Client: My target is a Roadblock/LAMTOR2 domain-containing protein from a Candidatus Lokiarchaeota archaeon: MVFKSIERIKQAIPDILHIAMFYNNGTIFETTFSQDLNIPKLGENFAEILKRFRKVYNLLNFDYNKYEKVIFETEDISIFIIKLGEESNIALFFKKEEPQDINLKPIRKYLDRIQELIDMDKEEL

My starting design is a 66-residue minibinder: DDTVEYNDDGTITVTLVESPDVKVTFDIFDLYYDEEEKAHVMDLYMTKDGETRFFRPTGLKKKENN

Structure prediction before any mutation:
Amino acid sequence: MVFKSIERIKQAIPDILHIAMFYNNGTIFETTFSQDLNIPKLGENFAEILKRFRKVYNLLNFDYNKYEKVIFETEDISIFIIKLGEESNIALFFKKEEPQDINLKPIRKYLDRIQELIDMDKEEL
Amino acid sequence: DDTVEYNDDGTITVTLVESPDVKVTFDIFDLYYDEEEKAHVMDLYMTKDGETRFFRPTGLKKKENN
């Protein structure tokens, strides 16, 4: 029940404005954004950012594993992109604040549950 | 093929095969180990289309540890 896990994440971290879940190819498969946004473009942008970063990681002889995260800010919001599994990622959107204090520990079990549900759905397809 | 190249100034340019005319440059200015996360943190600037943004990738493990 991905929606229930999303609710638990938002309860644990009340400052979250929105959530978007996407595959490495940029396909967004779950989001709290309204249909007024250009969701496909958002997913494409996130996928391109991560693809480039992961090439930089490899050049520098680093691996990136579950819960690798990237933090960046716009004028109004902070965005945390977190690796969930081999092909899946979650983006958390916050009001712009000091970015240093976002702790994943309170939501780690909900992130794990989301990935379990993704894995179960992939097996049926 | 995608390319990943060091520039003479020490920055890194990444070009993806699907966007061969889009060059994105990374300037890494800090790389350190976070004892609490037991993983590395990378502070960098990414420049795309003349705009530069700060990013902080975390959760990175050095391959040479194997």
């Amino acid at each position: 029940m991905v929606f229930k896990s999303i609710e638990r994440i938002k309860q644990a971290i009340p400052d979250i404005l929105h959530i978007a879940m996407f595959y490495n190819n940029g396909t967004i498969f779950e989001t709290t954004f309204s249909q007024d946004l250009n969701i496909p473009k958002l997913g494409e942008n996130f996928a391109e950012i991560l693809k480039r970063f992961r090439k930089v990681y490899n050049l520098l002889n680093f691996d990136y594993n579950k819960y690798e995260k990237v933090i960046f800010e716009t004028e109004d919001i902070s965005i945390f992109i977190i690796k969930l599994g081999e092909e899946s990622n979650i983006a958390l959107f916050f009001k712009k604040e000091e970015p240093q204090d976002i702790n994943l520990k309170p939501i780690r079990k909900y992130l794990d549950r989301i990935q379990e549900l993704i894995d179960m759905d992939k097996e049926e397809l | 093929d995608d390319t990943v190249e060091y520039n003479d100034d020490g920055t890194i340019t990444v070009t993806l095969v699907e966007s061969p005319d889009v060059k994105v440059t990374f300037d890494i200015f800090d790389l350190y180990y976070d004892e609490e996360e037991k993983a590395h943190v990378m502070d960098l600037y990414m420049t795309k289309d003349g705009e530069t943004r700060f990013f902080r990738p975390t959760g990175l493990k050095k391959k040479e540890n194997n």

How does it sit?

Consultant: All structures and binding effects here come from prediction, not from experiment. The binder's sheet covers a target helix, with nonpolar side chains against the target's F53, V56, Y57, L59 and L60, and F62 just beyond. The binder's fifth strand pairs with the target's strand around K69 and I71, while binder D2 forms salt bridges with target K51 and K55.

Client: How is binding affected by R to N at position 53?

Consultant: Positively, in the prediction, so this variant becomes the baseline. The fifth-strand arginine hydrogen-bonds to target E73's backbone, whereas asparagine lies against target F72. Binder F54 also settles onto E73, so a shorter side chain may let the strands fit more closely.

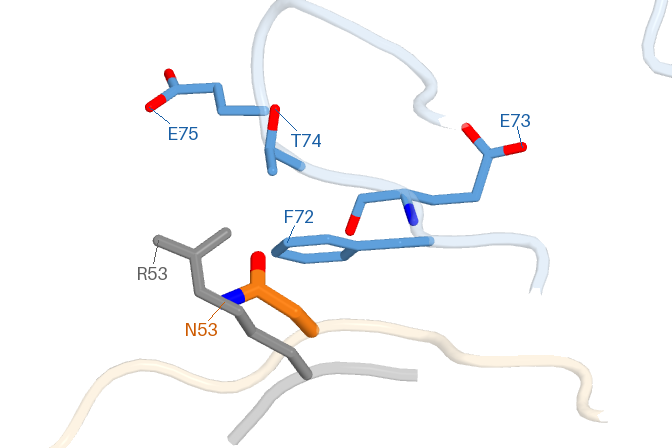
R to N at position 53 near target F72, E73, T74 and E75, with the old side chain gray, the new one orange and target residues blue. Dashes in these pictures mark polar contacts in a single prediction; the discussion ignores those that don't recur across predictions.

Client: Would F to L at position 55 bind better or worse than the baseline?

Consultant: Worse, as modelled, so F55 stays. Its ring reaches from the fifth strand to target F53, V70 and F72. Leucine reaches only F72, possibly leaving a gap in this setting.

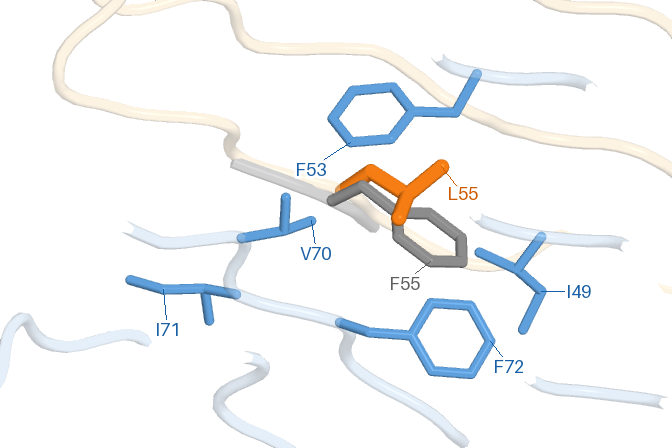
F to L at position 55, with target I49, F53, V70, I71 and F72.

Client: Would F to I at position 26 bind more weakly or more strongly?

Consultant: Probably neither; the predictions are roughly equal, and F26 stays. This third-strand residue keeps target F53 but gives up R52 and V56. Binder M42 picks up V56, which may compensate.

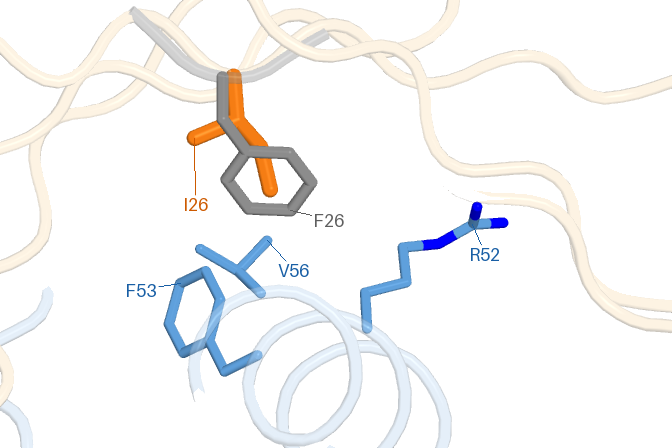
F to I at position 26, with target R52, F53 and V56.

Client: Should I expect Y to R at position 6 to leave binding intact?

Consultant: Yes, predicted binding holds, and the mutation isn't kept. The first-strand tyrosine rests on target L59, while arginine only grazes target L60. The tyrosine's contact seems dispensable.

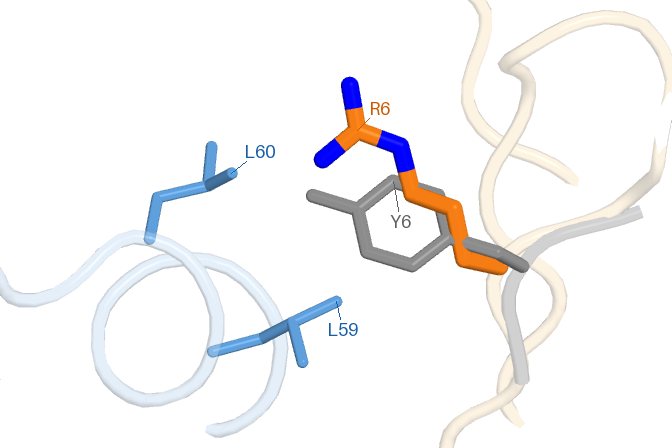
Y to R at position 6, with target L59 and L60.

Client: Is the variant with L to F at position 60 a better binder?

Consultant: No, it is predicted to be far poorer and is dropped. At the end of the binder's fifth strand, leucine nestles among target Y57, F62 and Y67. Phenylalanine retains only F62, suggesting that its rigid ring fits this aromatic pocket badly.

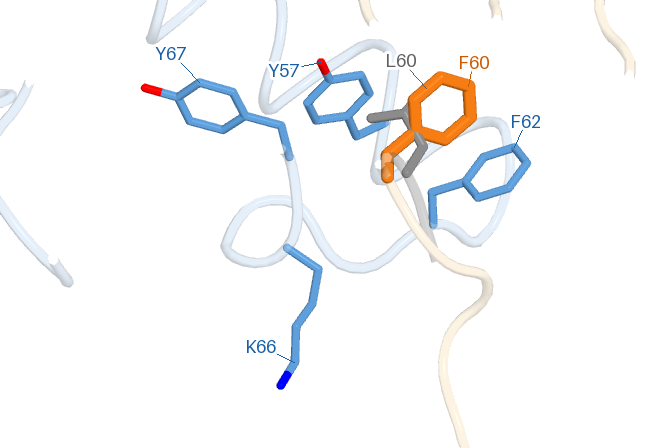
L to F at position 60, with target Y57, F62, K66 and Y67.

Client: Take P to E at position 20, V to I at 24 and G to L at 59 together. Does that bind more tightly?

Consultant: No, less tightly by prediction, so the baseline stands. Loop position 20 has no stable contact either way, and third-strand position 24 stays on target R52. Fifth-strand G59 only skims the target, whereas leucine meets its Y57, F62, Y64 and Y67. However, binder D2 and V4 lose target K55. No single mutation can be blamed.

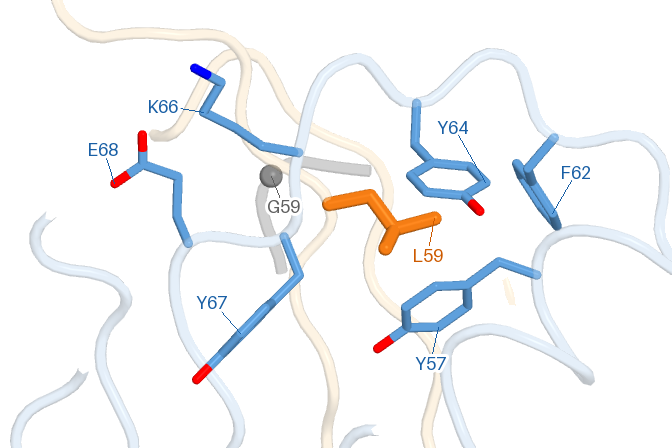
G to L at position 59, with target Y57, F62, Y64, K66, Y67 and E68.

Client: What does L to R at position 60 do to binding?

Consultant: It lowers predicted binding sharply and is discarded. Arginine gains a salt bridge with target E68 and a backbone hydrogen bond with D63, but abandons Y57, F62 and Y67. Those polar contacts apparently cannot replace the nonpolar packing.

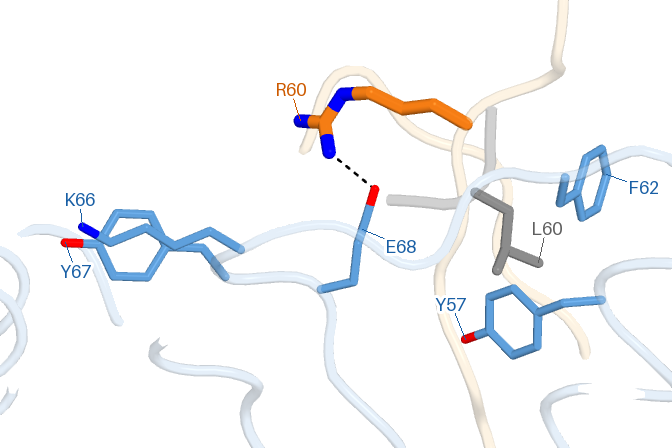
L to R at position 60, with target Y57, F62, K66, Y67 and E68.

Client: Would P to L at position 57 be better or worse than the baseline?

Consultant: Worse, in the model, so P57 stays. Leucine keeps proline's contacts with target F53 and Y57 and adds V70. However, nearby binder T58 and K61 lose hydrogen bonds to the target's backbone, so leucine's shape may disturb the fifth strand.

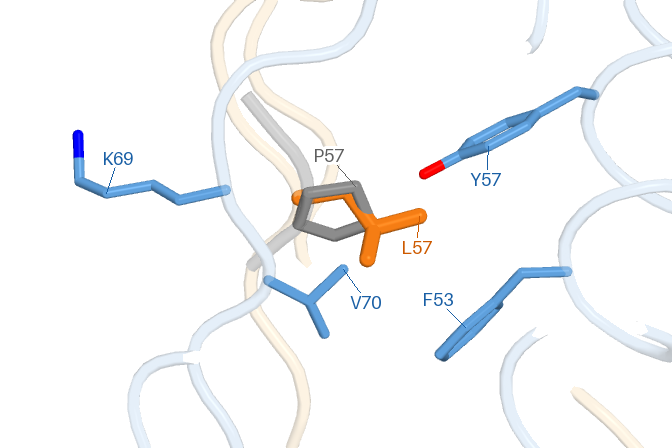
P to L at position 57, with target F53, Y57, K69 and V70.

Client: Weaker or stronger with T to D at position 58?

Consultant: Much weaker, the prediction says, and T58 is retained. Both residues pair through their backbones with target E68 and K69. Aspartate trades threonine's additional hydrogen bond to K69's backbone for a salt bridge with that lysine, and puts negative charge beside E68. Repulsion and the lost bond plausibly outweigh the gain.

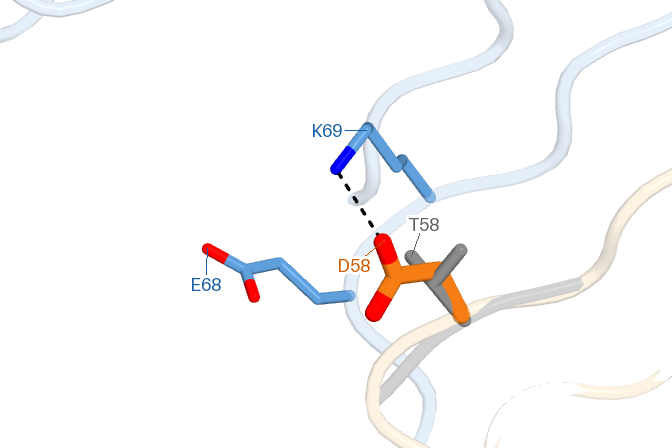
T to D at position 58, with target E68 and K69.

Client: Should L to M at position 60 change binding or leave it intact?

Consultant: It is expected to leave it intact, so the baseline keeps leucine. Methionine loses target Y67 but holds Y57 and F62. Being flexible and nonpolar, it can probably adapt where phenylalanine and arginine cannot.

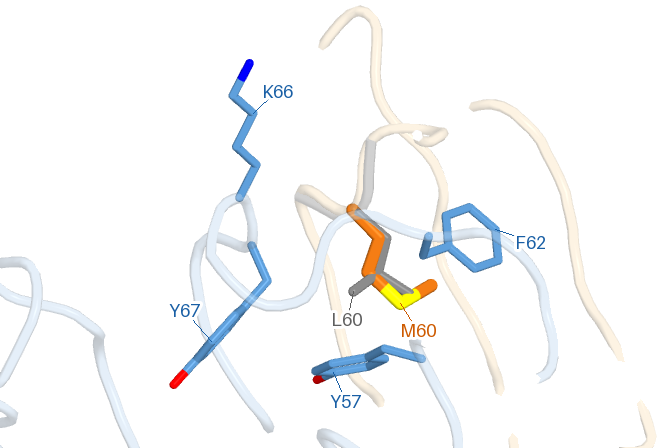
L to M at position 60, with target Y57, F62, K66 and Y67.

Client: Does I to A at position 28 make a better binder?

Consultant: No, a poorer one as computed, and it is set aside. The third-strand isoleucine only brushes target V56 and L60, and alanine makes no lasting contact. Binder D2 and V4 also lose target K55, so isoleucine may help position the sheet.

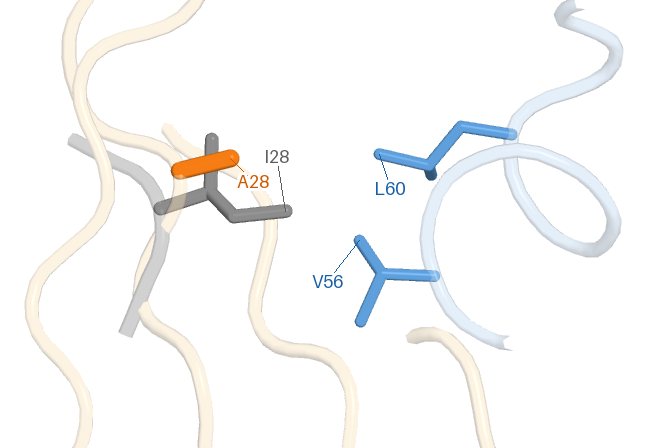
I to A at position 28, with target V56 and L60.

Client: Does combining D to N at position 1, L to V at 16 and P to I at 57 give tighter binding?

Consultant: Yes, it is predicted to be tighter, and all three enter the baseline. Position 1 stays off the target, and loop position 16 keeps target K51 and R52. I57 adds target V70 to F53 and Y57, and binder S19 gains a hydrogen bond to target E48. Isoleucine's branching suits strands, but leucine reached the same residues and fared worse, and no mutation here can be credited alone.

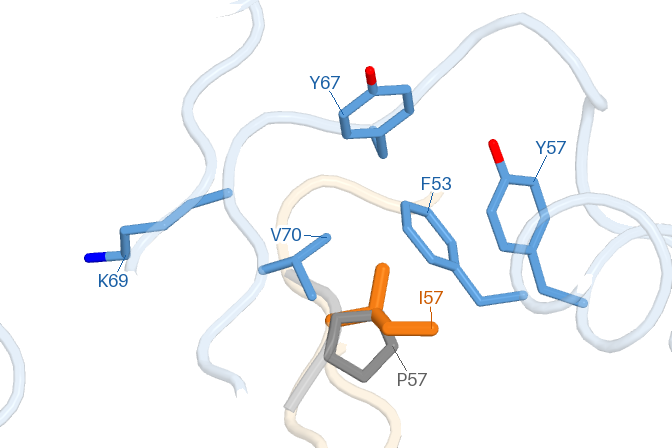
P to I at position 57, with target F53, Y57, Y67, K69 and V70.

Client: On this baseline, how does F to L at position 55 affect binding?

Consultant: Positively this time, by prediction, and it is carried forward. Phenylalanine here touches target I49, V70 and F72, and leucine again only F72. However, binder F26 regains target F53, which it lost in the previous step, and binder N53 reaches target T74. The changed surroundings may now favor a smaller residue.

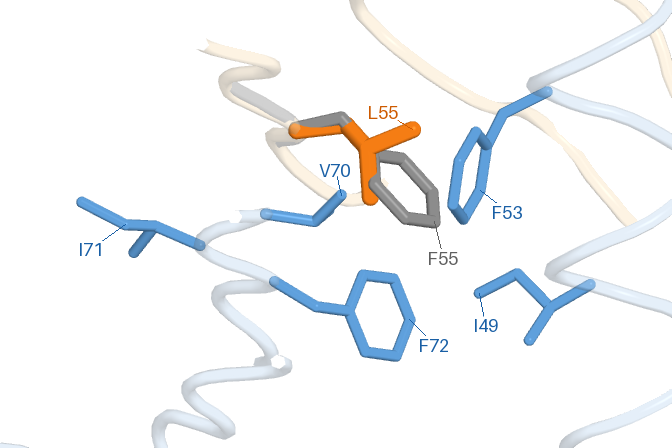
F to L at position 55, with target I49, F53, V70, I71 and F72.

Client: Would F to S at position 54 bind better or worse?

Consultant: Neither; it is modelled as about the same, and F54 stays. Serine loses the ring's packing against target E73 but preserves the backbone pairing with it, which is probably what matters at this fifth-strand position.

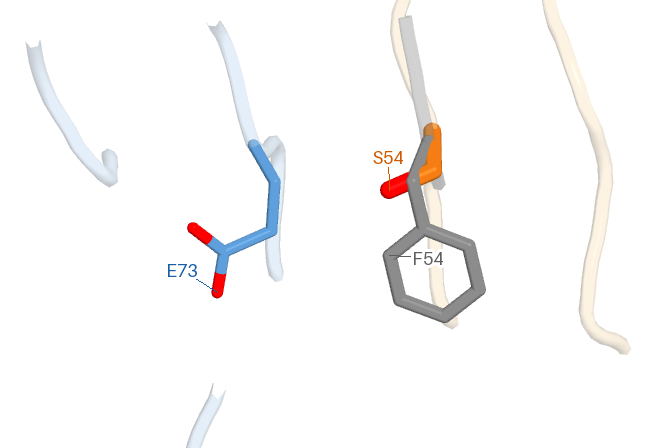
F to S at position 54, with target E73.

Client: Weaker or stronger with V to R at position 14, V to I at 17 and V to I at 24?

Consultant: Far weaker in the prediction, so none is kept. Second-strand V14 lies against target R52 and hydrogen-bonds to it through its backbone; arginine loses both interactions. Loop position 17 moves from grazing target K51 to resting on R52 and K55, while position 24 stays on R52. Repulsion from this positive helix face is plausible, though the mutations aren't separated.

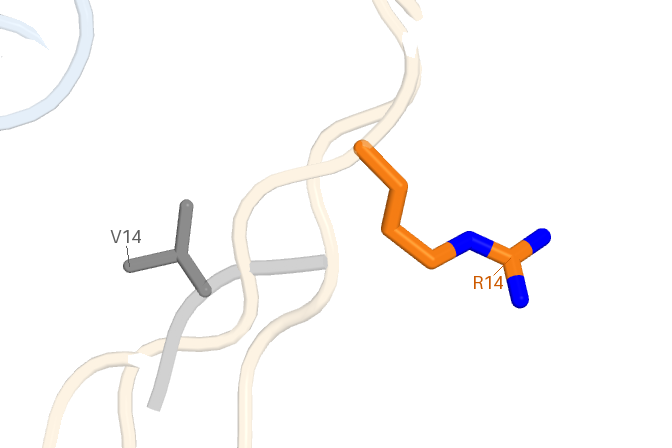
V to R at position 14, with the old binder laid onto the new pose and no target residue close enough to draw.

Client: Should I expect M to W at position 46 to change binding?

Consultant: Yes, predicted binding is much worse, so M46 remains. Tryptophan keeps this fourth-strand methionine's contacts with target I49 and F72 and adds R52. Yet binder D2 and V4 lose their hold on the target's helix, suggesting that the bulky ring displaces the sheet.

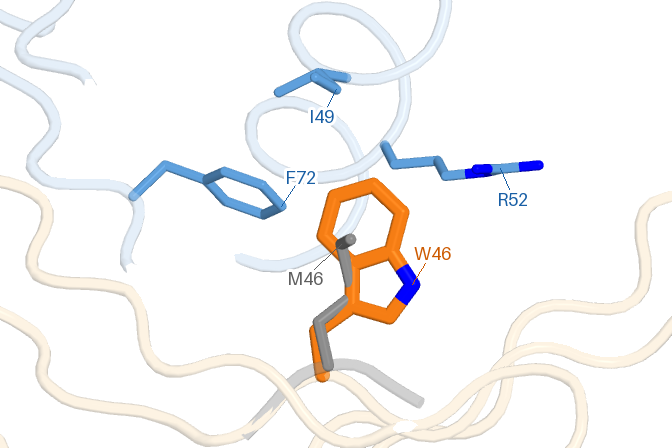
M to W at position 46, with target I49, R52 and F72.

Client: Which design is best overall?

Consultant: The one with N1, V16, N53, L55 and I57. Its modelled interface is confident, and it is predicted to bind far better than the start: NDTVEYNDDGTITVTVVESPDVKVTFDIFDLYYDEEEKAHVMDLYMTKDGETNFLRITGLKKKENN

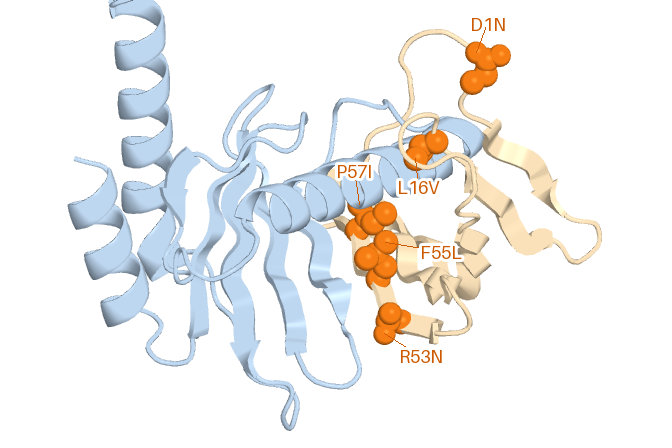
The final complex, with the target pale blue, the binder pale orange and side chains that differ from the start as orange spheres.

Client: What does this target want from a binder?

Consultant: The predictions favor strand pairing along target E68 to E73, beside well-fitted nonpolar side chains. On the binder, that means leucine or methionine at 60, methionine at 46, isoleucine at 28, threonine at 58 and asparagine at 53. I57 and L55 work in the final combination, though the best size at 55 depends on its surroundings. Binder D2's salt bridges and V14's contact with target R52 look worth keeping, while positions 6, 26 and 54 tolerate the substitutions tried.

The predictions argue against large rings at 46 or 60, arginine at 60, aspartate at 58, alanine at 28 and, less certainly, arginine at 14. A new contact seems to help only if the rest of the sheet stays seated.